The target was a DUF3168 domain-containing protein.

Target sequence: MAFSIIQALIEWLPGEIGVPAHDAPPDPRPRRFATVERVGGESAVGIDRPVLAVQLWAPSNAEAEELALECREALNLRAASIPRVHGAHASSPVSFPDPDSRSARYQITVRATTQ

Starting minibinder sequence: DELFDEKEVLEFFDEVFNRNYKSFKNFGASKKLLKDFLKSKKDFLKEIEDFAKKHSKDGGKTIKQKDLEKFFDKFHKIMQYFIKELEKEIKARQ

In silico complex, binder last:
Amino acid sequence: MAFSIIQALIEWLPGEIGVPAHDAPPDPRPRRFATVERVGGESAVGIDRPVLAVQLWAPSNAEAEELALECREALNLRAASIPRVHGAHASSPVSFPDPDSRSARYQITVRATTQ
Amino acid sequence: DELFDEKEVLEFFDEVFNRNYKSFKNFGASKKLLKDFLKSKKDFLKEIEDFAKKHSKDGGKTIKQKDLEKFFDKFHKIMQYFIKELEKEIKARQ
């Protein structure tokens, strides 16, 4: 069965940061949640180097930034504990408001190395 | 069974060890933990080299997919150990 970094992070992040994680905003939306999207990366034989956008959604900028900092710490410190994930580097969070909603949102860019 | 170039496998693991070393250092890992991590890196890479020489028909130039997967599993276990040890060090500072 093929490995999906998106599915792995969706399953892992809730235990790390205390909010649900999805590959798109769910309907209905929780007050606080994460979304994970692959935005790039290159593969070699048997090895993948995905680039991911992880967005932390919350009712306020302070809450969204706090979630993003927790997410960044979890990824930078513990991502290699995920089976088939060999490490990750998450950027400093950037405010990234959603133009279609009033929810606050911060984004981190994650570069991972996986099987 | 797909074959992987030994040099590329070694470069890959060198890269992932180095990235994790930098991360551990940024989290304030002790000098001893960092030294132990570098020793694990050295031993791990040497194990791959020795394995390829012993089990390759082409003089150690390639690694079978099954064997590469075993090295991924071993790398994962090494990382679990060092992450756990670093978390103990972080908690001890609090």

All structures and binding effects described here came from computation, and none was measured.

The first variant combined H76Q and L86V in the binder's third helix. H76 hydrogen-bonded to the backbone of target A80 and lay against S81, I82 and P83, while L86 touched target L77. Once both mutations were introduced, the predicted interaction strengthened greatly. Q76 bonded to the backbone of both A80 and S81, V86 stayed on L77, and binder F24 joined it there. A flexible amide may suit this exposed backbone better than a ring, though neither mutation was tested alone. This variant became the parent sequence.

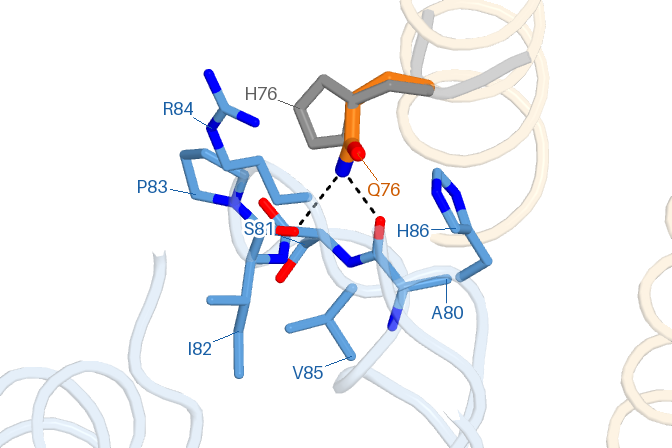
H76Q beside target residues A80 to H86, with the old side chain gray, the new one orange and the target's residues blue. Only one of the repeated predictions is pictured each time, with dashes for its possible hydrogen bonds; the text counts only contacts that most of the models share.

F44M changed a second-helix residue that had no persistent contact with the target. The modelled interface after this mutation was plausibly more stable, and M44 was kept. The methionine did not engage the target either, so the contacts left the gain unexplained.

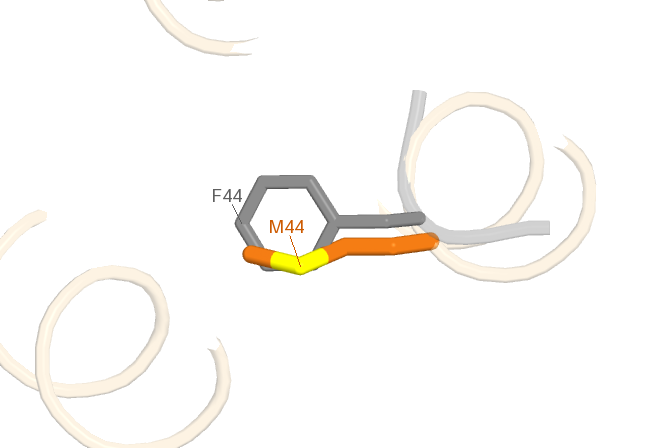
F44M, with no target residue near enough to draw.

F75A and Q80V came together in the third helix, where F75 rested on target H86 and Q80 had no regular partner on the target. This variant was a stronger predicted binder than the parent sequence. A75 only grazed H86, and V80 just reached target A80 and S81. Elsewhere, binder E15 settled against target R49, while binder R19 lost its hydrogen bond to target T113. The ring at position 75 appeared dispensable, but the source of the gain was unclear. Both mutations were carried forward.

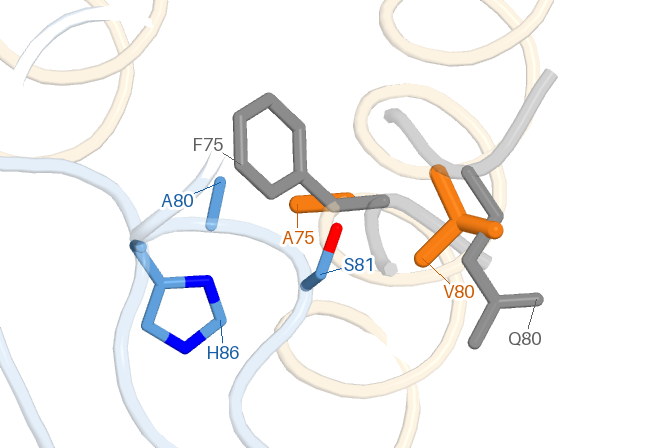
F75A and Q80V with target A80, S81 and H86.

F72T replaced another third-helix ring, which lay against target H86 and Q115. Its effect on computed binding was strongly detrimental. T72 still touched Q115 and even hydrogen-bonded to it, but no longer reached H86. The polar contact probably could not replace aromatic packing against the histidine, and F72 stayed.

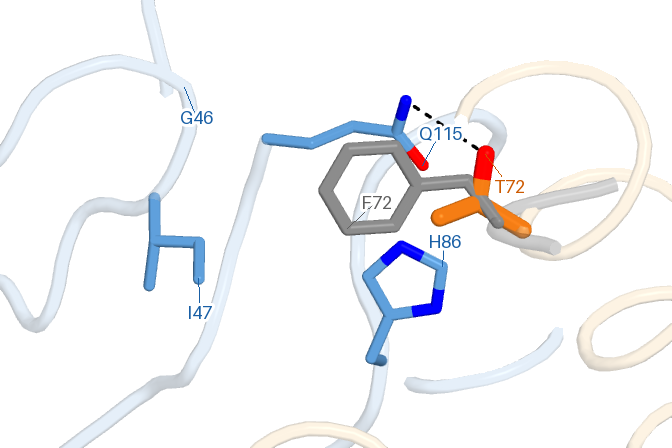
F72T with target G46, I47, H86 and Q115.

Q76I altered the glutamine that by then bonded to the backbone of target A80, I82, R84 and V85 and touched P83 and H86. In the prediction, this variant seemed to bind far less strongly than the parent sequence, and it could not be placed reliably on the target. Isoleucine's side chain cannot form hydrogen bonds, so the mutation likely removed an anchor to this loop.

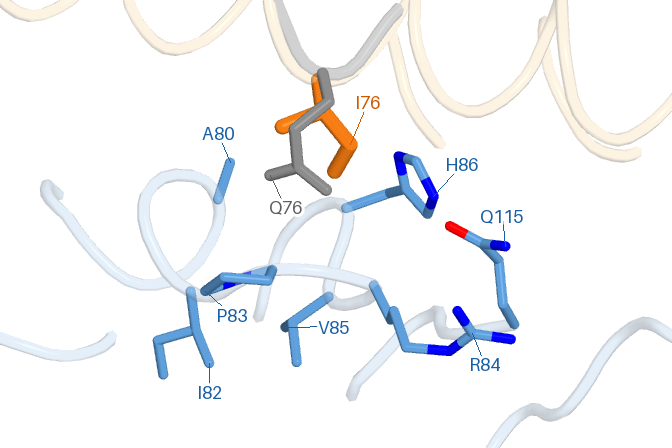
Q76I superimposed on the parent's pose, with target A80, I82 to H86, and Q115.

S23L was paired with M79L. S23, in the first helix, bonded to the backbone of target N76, and M79, in the third, covered target A80. With these mutations in place, the predicted interaction weakened sharply, and no dependable binding pose emerged. Leucine would forfeit the serine's bond, and its branching might fit poorly where methionine had been; either could have been responsible.

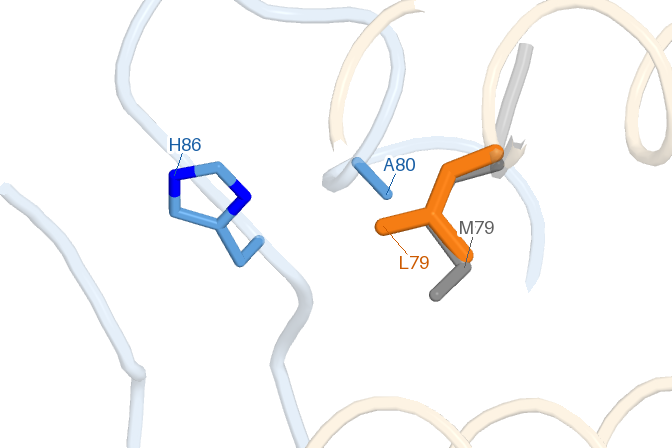
M79L with target A80 and H86.

V16S changed a first-helix valine that leaned on target H86. The modelled interface afterward was plausibly more stable. S16 kept that contact and added a hydrogen bond to target T113, while binder F12 reached target T114 and binder R19 met target G87 and H89. A small hydroxyl group probably suited these polar strand residues better than a methyl group did. S16 entered the parent sequence.

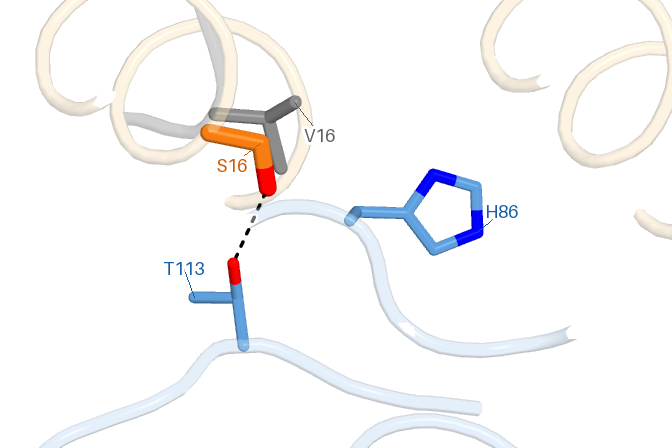
V16S with target H86 and T113.

S16N and F72N together replaced that serine, with its contacts to target H86 and T113, and the ring on target H86 and Q115. This variant was a much weaker predicted binder than the parent sequence, and its placement was uncertain. Given the F72T result, losing the ring was a likely cause, although N16 may have contributed.

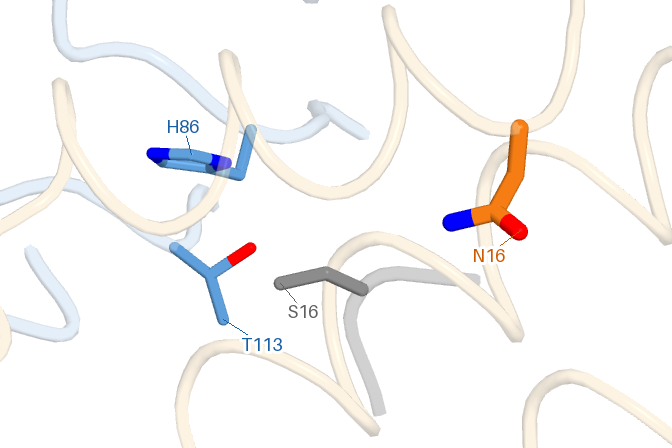
S16N superimposed on the parent's pose, with target H86 and T113.

S16N was next combined with V9L, also in the first helix. V9 only brushed target I47, while S16 engaged target H86 and T113. The pair's effect on computed binding was strongly detrimental. L9 made no lasting contact, yet N16 preserved both the packing and the hydrogen bond, so the contacts did not explain so large a loss. Both replacements added bulk, which may have been hard to accommodate.

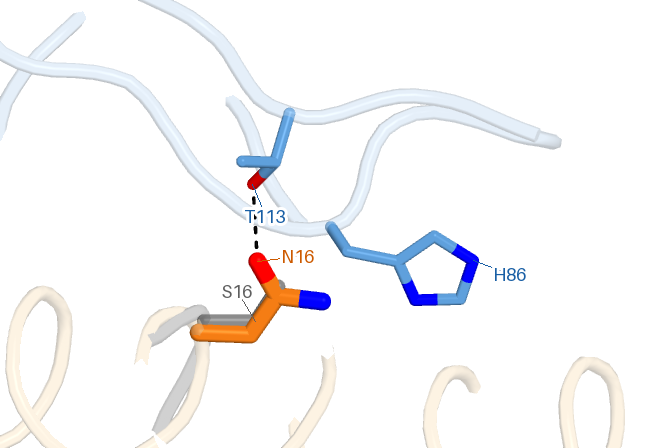
S16N with target H86 and T113.

E11N removed the charge from a first-helix glutamate that only skimmed target R49. The modelled variant seemed to bind about as strongly as the parent sequence, which was retained. N11 was equally marginal to R49, suggesting that this charge contributed little.

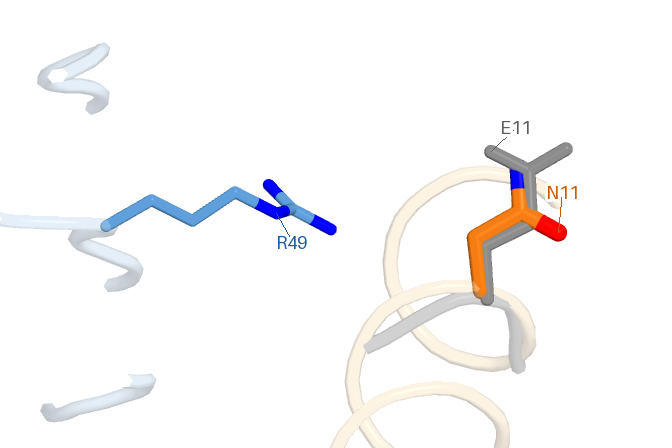
E11N with target R49.

E11D kept the charge but shortened the same side chain at the fringe of target R49. Once it was introduced, the predicted interaction persisted essentially unaltered. D11 also hardly reached the arginine, whose salt bridge came from binder E15. E11 was left in place.

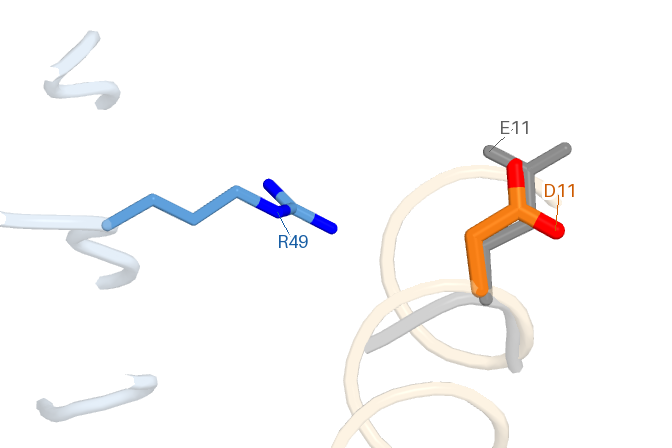
E11D with target R49.

S23T and F72D changed the serine bonded to the backbone of target N76 and the ring against target H86 and Q115. The modelled interface after these mutations was plausibly far less stable, with no trustworthy pose. Aspartate would remove the aromatic packing and put a charge in a possibly sheltered site, which could account for the loss whatever the threonine did.

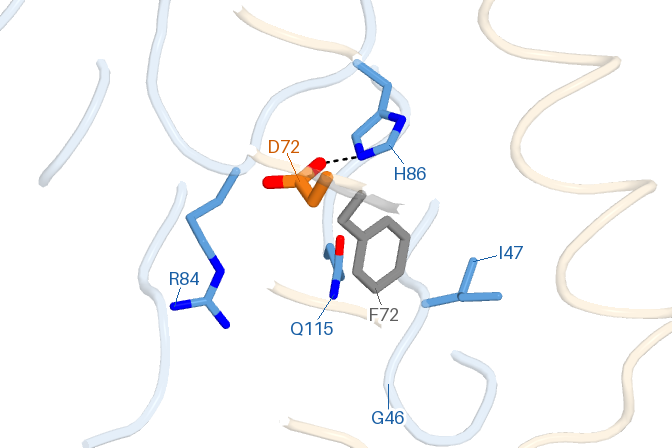
F72D with target G46, I47, R84, H86 and Q115.

Another variant joined S16N to F24L along the first helix, where S16 contacted target H86 and T113 and F24 sat on target L77. It was a much weaker predicted binder than the parent sequence. N16 still touched H86 but bonded to its backbone instead of T113, and L24 scarcely reached L77. Binder F12, E15 and R19 also lost packing against target T114, T113 and H89, respectively. The helix may have seated less closely, although the two mutations' shares could not be separated.

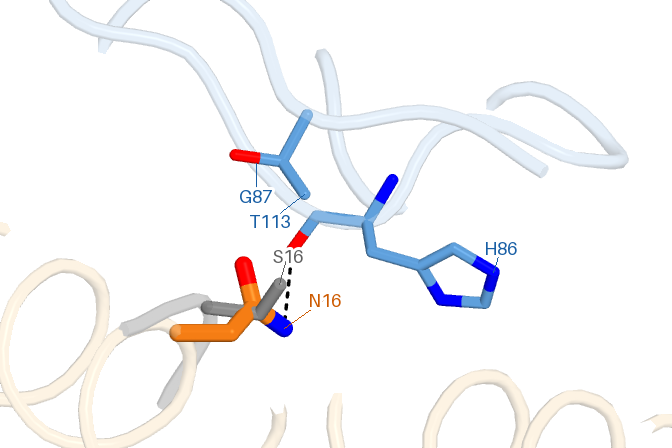
S16N with target H86, G87 and T113.

N20Y and Q76I each replaced an amide that bonded to target backbone, N20 at H86 and Q76 at A80, I82, R84 and V85. Their effect on computed binding was severely detrimental, and the binder's position was poorly defined. Q76I alone had done likewise, so this said little about tyrosine at position 20.

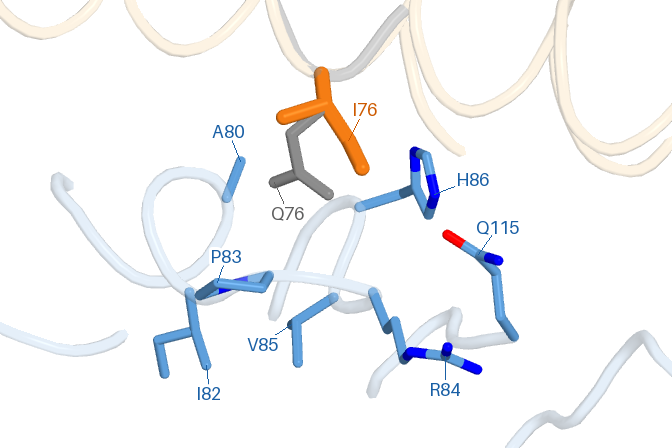
Q76I overlaid on the parent's pose, with target A80, I82 to H86, and Q115.

S16L and F72H altered residues that both touched target H86, with S16 also bonding to target T113 and F72 meeting target Q115. In the prediction, this variant seemed to bind far less strongly than the parent sequence, and it gave no convincing pose. Leucine may have crowded position 16, or the smaller, more polar histidine may have substituted poorly for phenylalanine.

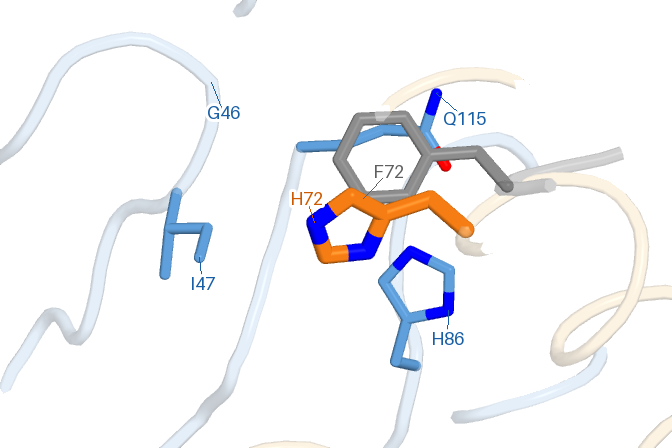
F72H with target G46, I47, H86 and Q115.

E2Y was combined with F12T. E2, in a loop near the binder's N-terminus, touched target V45, while F12, in the first helix, spread across target I47, H86, T113 and T114. Once both were replaced, the predicted interaction weakened. Y2 stayed on V45, but T12 exchanged the ring's packing for a hydrogen bond to target R49. Binder S16 lost its packing on H86 and its bond to T113, bonding to the H86 backbone instead, while binder F4 and L68 picked up I47. Losing the ring was the likelier cause, though it was not isolated.

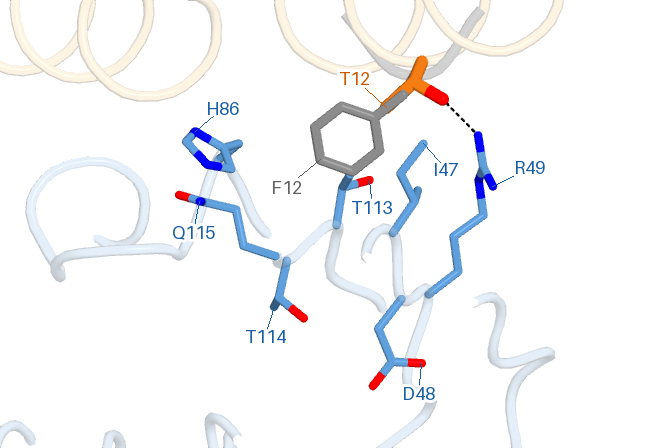
F12T with target I47 to R49, H86, and T113 to Q115.

The best design overall carried V16S, F44M, F75A, H76Q, Q80V and L86V, and was predicted to bind far better than the starting sequence, with a confidently modelled interface.

Final sequence: DELFDEKEVLEFFDESFNRNYKSFKNFGASKKLLKDFLKSKKDMLKEIEDFAKKHSKDGGKTIKQKDLEKFFDKAQKIMVYFIKEVEKEIKARQ

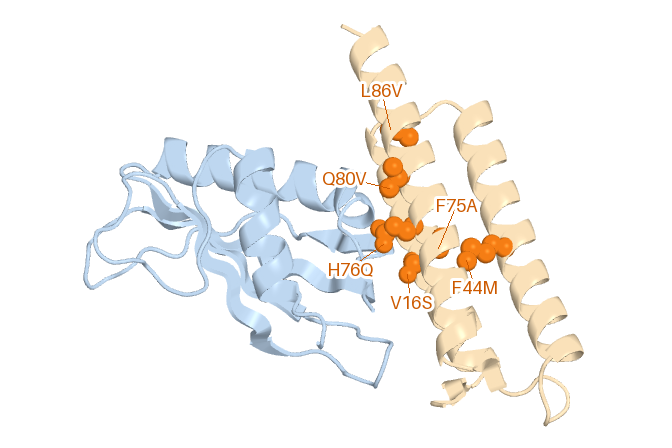
The whole final complex, with the target pale blue, the binder pale orange and side chains that differ from the start as orange spheres.

The predictions favored a binder whose first and third helices offered aromatic packing around target H86 and polar side chains to the nearby exposed backbone. The clearest preferences were glutamine at binder position 76 for the backbone between target A80 and V85, phenylalanine at 72 against target H86 and Q115, and serine at 16 beside target T113. Paired mutations gave more tentative support to the binder's F12 and F24 rings, its M79 packing and the backbone bonds made by N20 and S23. In the final model, binder F27, I83 and V86 also covered the target helix around L77 and R78, and binder E15 and E87 formed salt bridges with target R49 and R78, although none of these was tested alone.

The predictions disfavored polar replacements for the rings at 72 and, less certainly, 12, as well as isoleucine at 76. Asparagine or leucine at 16 always accompanied a large loss, though never as the only mutation. They favored methionine at 44 for no evident reason, needed no ring at 75, and were indifferent to the polar changes tried at 11.